Side-chain edits to a minibinder against a DUF2288 protein

A glutamine, able both to donate and to accept hydrogen bonds, sits near phenylalanines on a helical surface of the target, a DUF2288 domain-containing protein from Gammaproteobacteria. Lysines, alanines, valines and an aspartate complete the site.

Target sequence: MYKENHGESNLNLIMNEENLTTRQRFEKELGQISFQELQKFFAKGMMIMVSDQLPIIDVAMSLHDDDVQQIQQWIDDEQVVRAHDEHAKEWVVSRTEFNAVTVAPWVLVQEIHNEE

The binder has 84 residues and faces these helices with three strands.

Starting sequence: MTEEELKRIIERVLKEYGIKEYEIRVIEVPDFVLIFVLLPGTRVVAVLLYEREKLTEEAVRRDFREQLLEFLEEEAEEELLNNN

In silico complex, binder last:
Amino acid sequence: MYKENHGESNLNLIMNEENLTTRQRFEKELGQISFQELQKFFAKGMMIMVSDQLPIIDVAMSLHDDDVQQIQQWIDDEQVVRAHDEHAKEWVVSRTEFNAVTVAPWVLVQEIHNEE
Amino acid sequence: MTEEELKRIIERVLKEYGIKEYEIRVIEVPDFVLIFVLLPGTRVVAVLLYEREKLTEEAVRRDFREQLLEFLEEEAEEELLNNN
């Protein structure tokens, strides 16, 4: 017998998916990913770098809520930057990995710095 | 091999399949060449990455044709499923 989960698992799954706040959803979706896996997002121009001085989920929430003034301030301060070819040149060489969260159509990333 | 030579190889393959609208981006560093091929609607057809010593016309043509065929097959399969 291979039956592991019955009614309680189904009920928990339904409740979990229906009750997440937007912030909780981003926190659940936050994950580690390599540049190789992000190359298609980069090619589309949808990859956004977030300074390691900012909580990436706060940036995701502001982007989701269309807080234009806050996003513009971060851009002006170079704390939020759209990825471009010079970044990709470094990432392909170093095989950089990121903490990432999707705010469609964008992917927000923060570099994970490896020990040298 | 120059960026224009790389683009011409990719364009010949695209022409074999009747594709007339596309964007080809080439990103070069001393040790690597990274190539993206996109179709309208921000559809990424191919991502090709080569160490410079492995960069040859035949490798680019073979690898791009393979990725293009996989892309086209996936689109055809999706269209078939949507018609059910």

All structures and outcomes here come from computation, and none from measurement. Each step edits the baseline, meaning the best design so far.

Problem 1. How should the F36Y variant rank against the baseline?

Solution. Above it in predicted binding, so F36Y is carried forward. On binder strand 2, Phe36 rests against target Gln39, Phe42 and Ala43. Tyr36 adds a hydroxyl to the ring and keeps only the Phe42 and Ala43 contacts, which leaves the gain unexplained.

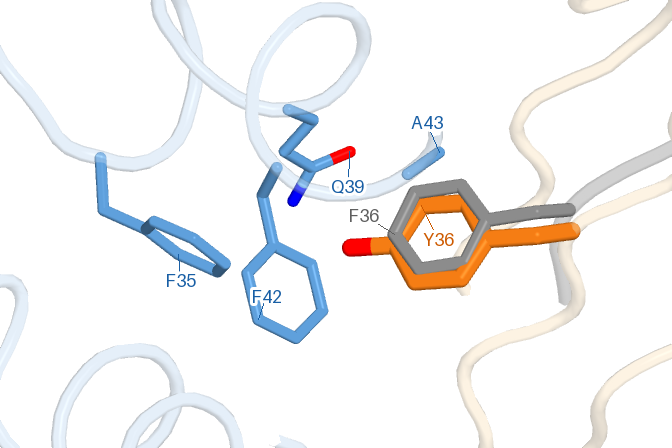
F36Y, with the old side chain gray, the new one orange, and target Phe35, Gln39, Phe42 and Ala43 blue. These views use one predicted model apiece and draw its polar contacts as dashes; the discussion ignores those that don't recur across predictions.

Problem 2. How does Y36I change affinity for the target?

Solution. It lowers predicted affinity. Binder Tyr36 lies against target Phe42 and Ala43, whereas the isoleucine variant cannot be placed reliably. A branched aliphatic group is probably a poor substitute for a flat ring here.

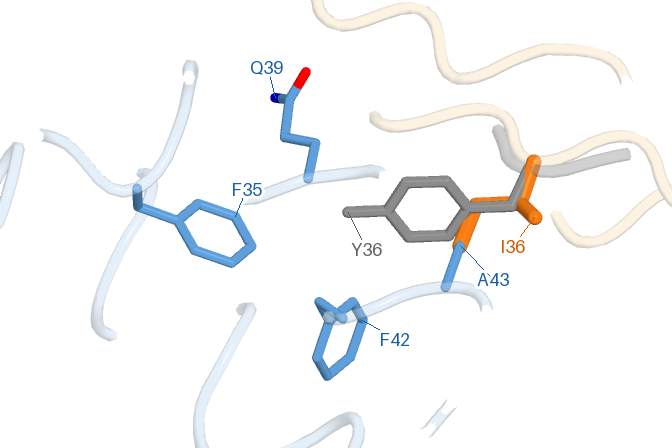
Y36I beside target Phe35, Gln39, Phe42 and Ala43.

Problem 3. What happens to binding with V29M?

Solution. Predicted binding gets much weaker. Val29, on binder strand 1, meets target Lys89 and Val93, but with methionine no dependable complex emerges. The longer, flexible chain may not fit where compact valine does.

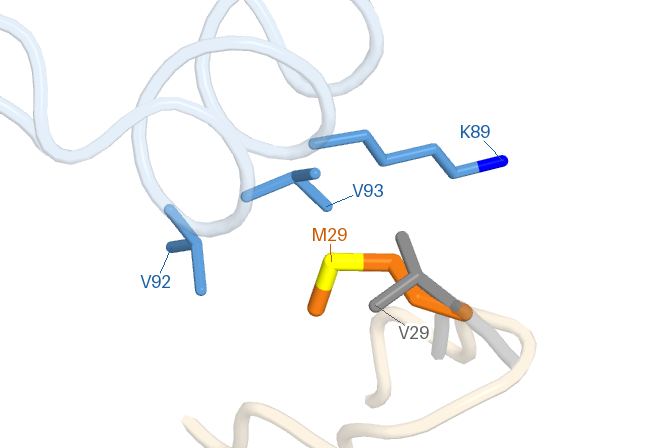
V29M beside target Lys89, Val92 and Val93.

Problem 4. Could V29L boost binding?

Solution. No, it is expected to reduce binding. Valine's fit against target Lys89 and Val93 again gives way to an uncertain placement. Leucine and methionine are both hydrophobic, so valine's small size or strand-favoring beta branch probably matters.

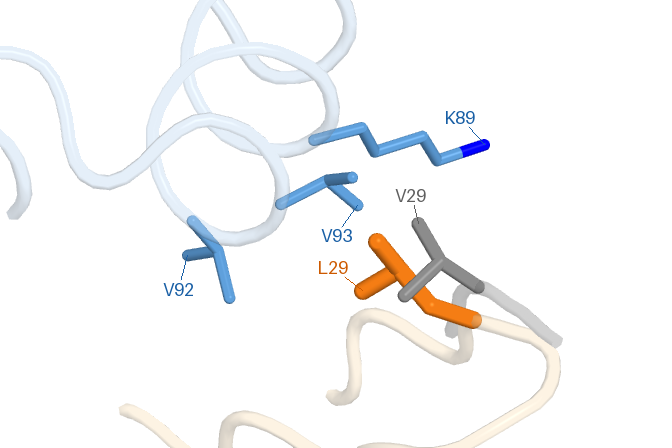
V29L beside target Lys89, Val92 and Val93.

Problem 5. Does I27L disrupt association with the target?

Solution. No, modelled association is about the same, and the baseline stands. On binder strand 1, either isomer lies against target Asp85 and Lys89, suggesting some tolerance of shape. Binder Tyr36 also gains contact with target Gln39, without evident benefit.

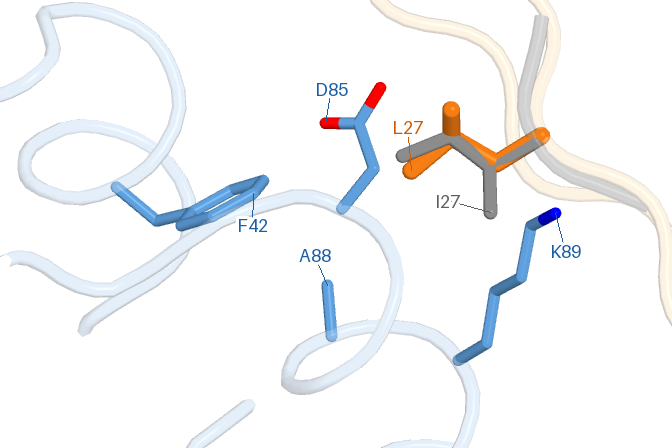
I27L beside target Phe42, Asp85, Ala88 and Lys89.

Problem 6. Where does I27V rank against the baseline?

Solution. Below it in predicted binding. Binder Val27 reaches target Asp85 and Lys89 just as isoleucine does. With one carbon fewer than isoleucine or leucine, it may fill the space less completely.

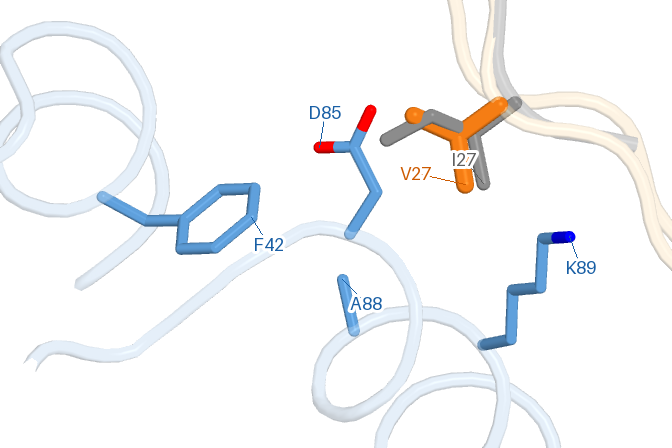
I27V beside target Phe42, Asp85, Ala88 and Lys89.

Problem 7. What does T42Q do to affinity?

Solution. Predicted affinity is roughly unchanged, so threonine stays. Thr42, on binder strand 3, grazes target Lys44, and glutamine grazes both Lys44 and Met46. Elsewhere, binder Ile27 picks up target Phe42 and binder Tyr36 picks up target Gln39. The edited position appears peripheral enough to accept either polar residue.

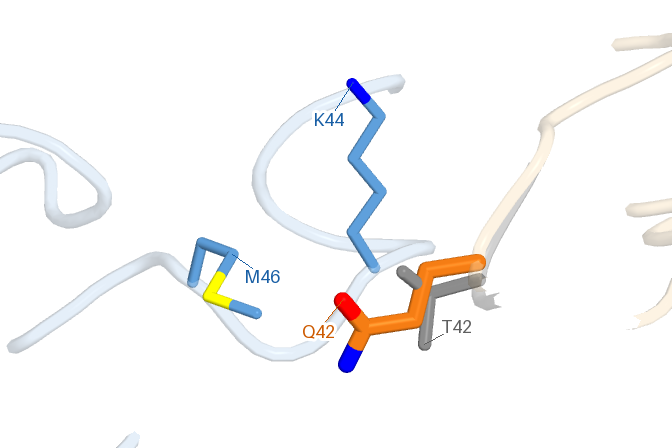
T42Q beside target Lys44 and Met46.

Problem 8. What happens to binding if we go with R25Y?

Solution. Computed binding weakens sharply. Arg25, on binder strand 1, donates a hydrogen bond to the backbone of target Ala43 and forms a salt bridge with target Asp85. The tyrosine variant has no trustworthy placement, plausibly because a neutral ring cannot supply that pair of interactions.

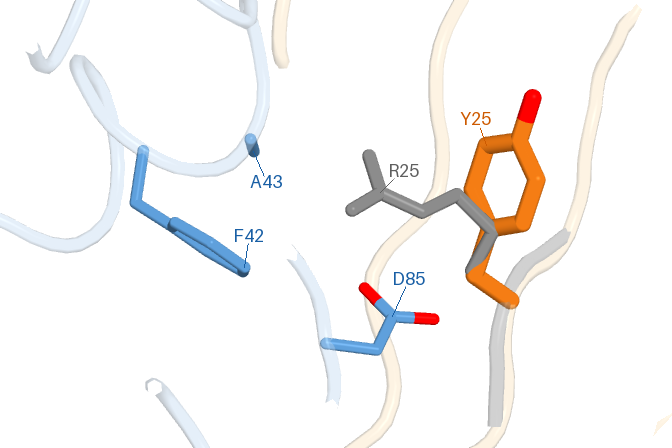
R25Y laid onto the baseline's pose, with target Phe42, Ala43 and Asp85.

Problem 9. Could I27K strengthen binding?

Solution. No, it greatly reduces predicted binding. Binder Ile27 rests on target Asp85 and Lys89, while the lysine variant's position is uncertain. Lysine could in principle pair with the aspartate, but repulsion from Lys89 and the loss of nonpolar packing may outweigh that.

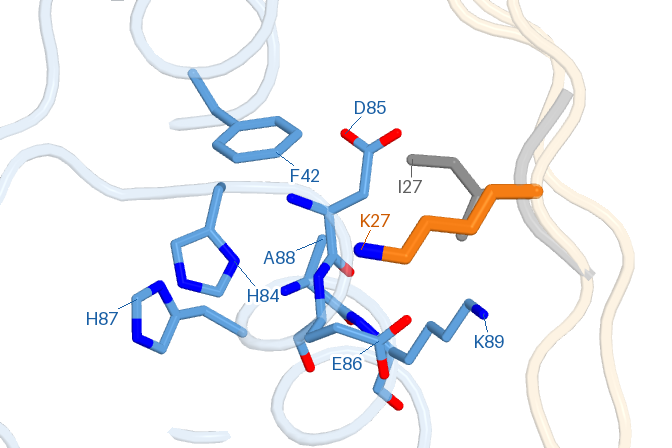
I27K laid onto the baseline's pose, with target residues including Phe42, Asp85 and Lys89.

Problem 10. Does E28L disrupt association?

Solution. Yes, modelled association suffers. Glu28, on binder strand 1, only brushes target Lys89, and leucine makes no consistent target contact. Losing a loose charge attraction could contribute, though so faint a contact explains little.

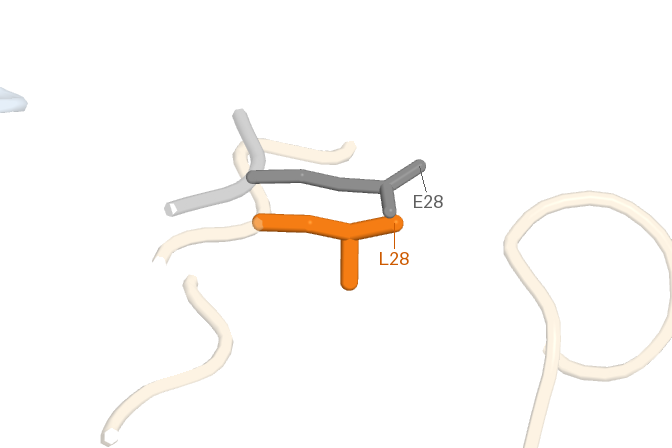
E28L, with no target residue close enough to draw.

Problem 11. How should L49V rank against the baseline?

Solution. Above it in predicted binding, and the edit is kept. Leu49, on binder strand 3, sits against target Val92, whereas valine just skims Val92 and Gln39. Binder Tyr36 now packs against target Gln39 and hydrogen-bonds to it, and binder Ile27 reaches target Phe42. The smaller side chain may let the sheet settle more favorably.

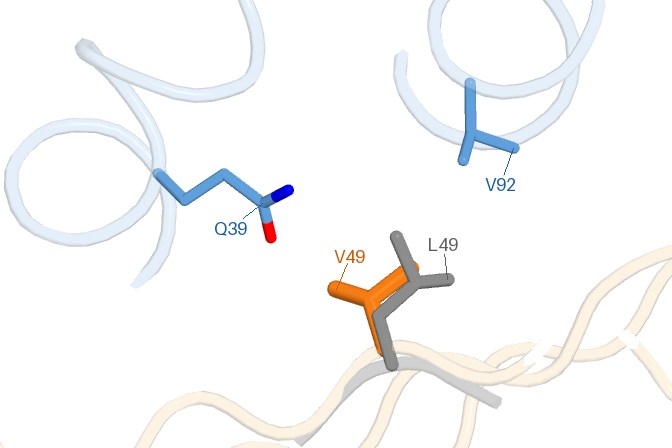
L49V beside target Gln39 and Val92.

Problem 12. How does Y36E change affinity?

Solution. Predicted affinity falls steeply. Binder Tyr36 combines its hydrogen bond to target Gln39 with packing against Gln39, Phe42 and Ala43. Glutamate yields no reliable arrangement, probably because it removes the ring and puts a charge against a largely nonpolar patch.

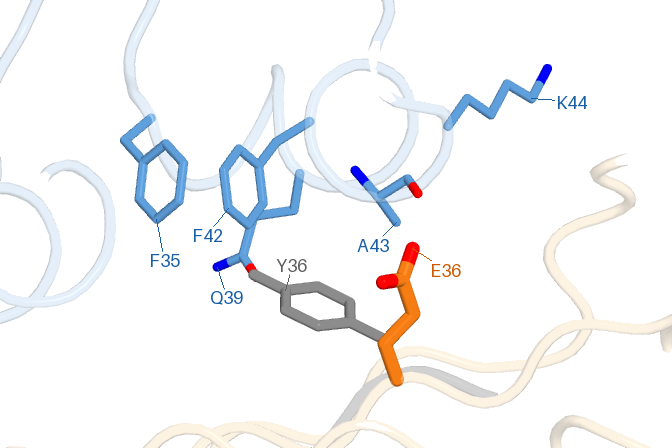
Y36E laid onto the baseline's pose, with target Phe35, Gln39, Phe42, Ala43 and Lys44.

Problem 13. What becomes of binding with E28F?

Solution. It is predicted to get much weaker. Binder Glu28 has only light contact with target Lys89, and the phenylalanine variant cannot be positioned with confidence. Both hydrophobic replacements lose ground, suggesting a preference for charge or polarity, but the contacts do not account for a loss this large.

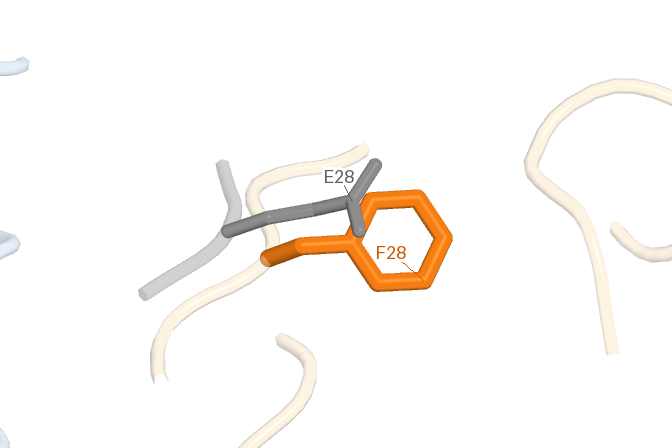
E28F, with no target residue near enough to show.

Problem 14. Could V49N boost binding?

Solution. Yes, it raises predicted binding and joins the baseline. Binder Val49 merely skims target Gln39 and Val92, while Asn49 forms a hydrogen bond with Gln39. A short amide seems well matched to the glutamine's own amide.

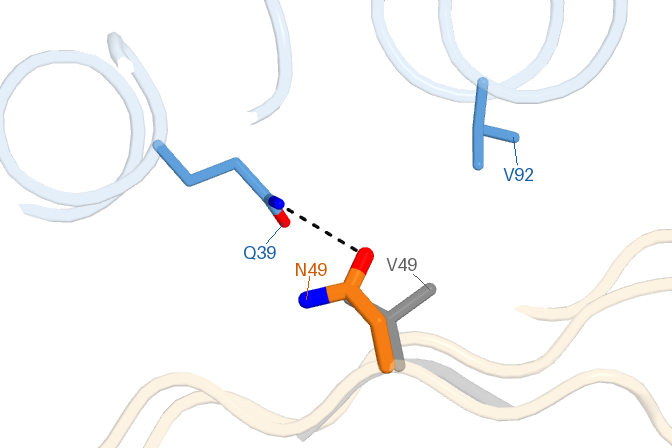
V49N beside target Gln39 and Val92.

Problem 15. Does V47K disrupt association?

Solution. Yes, modelled association is severely disrupted. Val47, on binder strand 3, leans on target Gln39, and the lysine variant finds no convincing placement. A long, charged chain may crowd the glutamine that binder Tyr36 and Asn49 both engage.

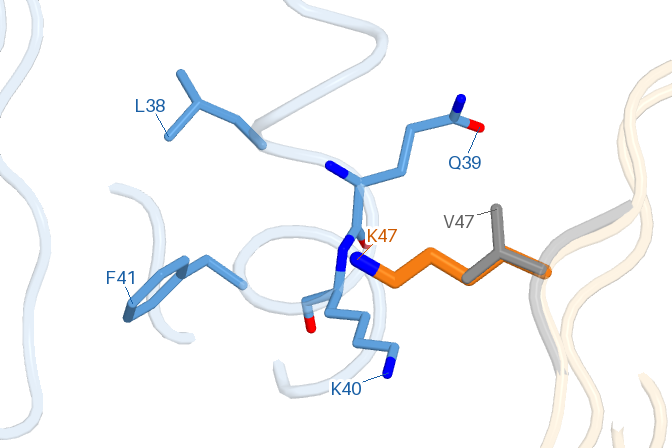
V47K laid onto the baseline's pose, with target Leu38, Gln39, Lys40 and Phe41.

Problem 16. Where should L38F rank against the baseline?

Solution. Far below it in predicted binding. Leu38, on binder strand 2, scarcely reaches target Ala43, yet phenylalanine leaves the complex uncertain. That slight contact does not explain the result, though the ring might crowd its neighbors.

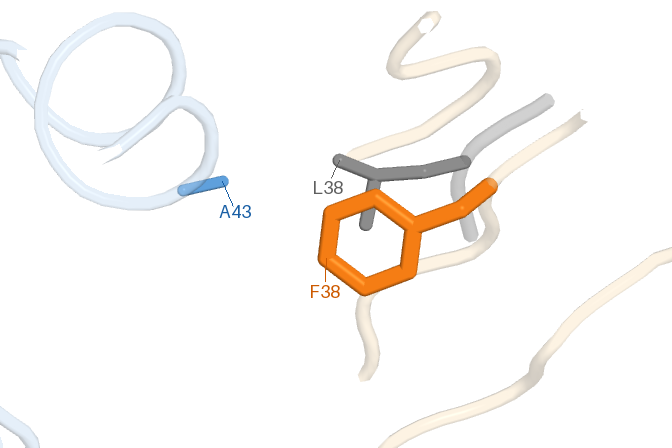
L38F beside target Ala43.

Problem 17. How does L34Y affect affinity?

Solution. It greatly lowers predicted affinity. Leu34, on binder strand 2, contacts target Val92. Tyrosine keeps that contact and adds target Gln39, but binder Phe32 loses its packing against target Val93. The larger residue may shift this part of the sheet, costing more than the new contact provides.

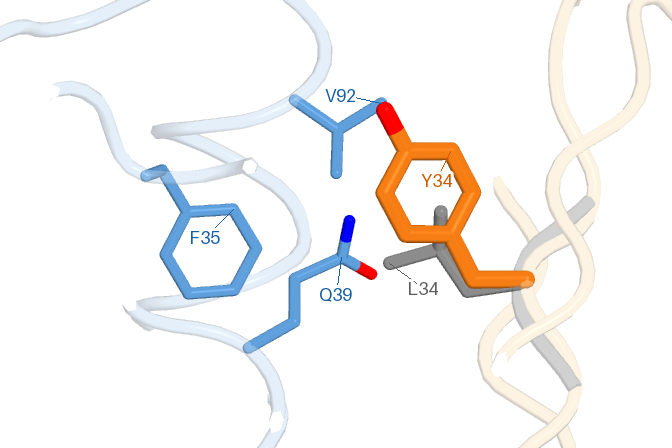
L34Y beside target Phe35, Gln39 and Val92.

The best design is the baseline from step 14. It carries F36Y and L49N, the latter reached through valine. Its predicted binding is far better than that of the start, and its interface is modelled with confidence.

Final sequence: MTEEELKRIIERVLKEYGIKEYEIRVIEVPDFVLIYVLLPGTRVVAVLNYEREKLTEEAVRRDFREQLLEFLEEEAEEELLNNN

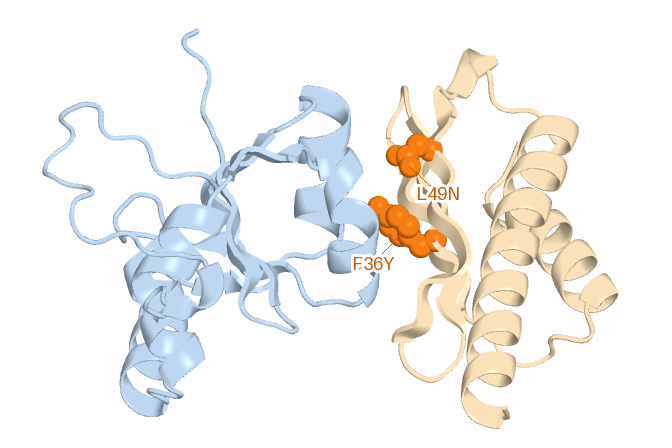
The final complex, with the target pale blue, the binder pale orange, and the side chains changed by F36Y and L49N as orange spheres.

The predictions favor a binder that surrounds target Gln39, with hydrogen bonds from binder Tyr36 and Asn49 and packing from binder Val47. Position 36 does best with an aromatic ring, which also covers target Phe42 and Ala43. They favor arginine at binder position 25, linking target Asp85 and the Ala43 backbone, and isoleucine or leucine at 27 against target Asp85 and Lys89.

Binder Val29, Phe32 and Leu34 together give nonpolar cover to target Val92 and Val93. Binder Val44, which was never varied, lies against target Lys40 and Lys44, while binder position 42 accepts threonine or glutamine.

The predictions disfavor lysine at binder positions 27 and 47, glutamate or isoleucine at 36, tyrosine at 25, and shrinking 27 to valine. They also argue against longer chains at 29, aromatic bulk at 34 or 38, and hydrophobic replacements for binder Glu28, even though positions 28 and 38 make little contact with the target.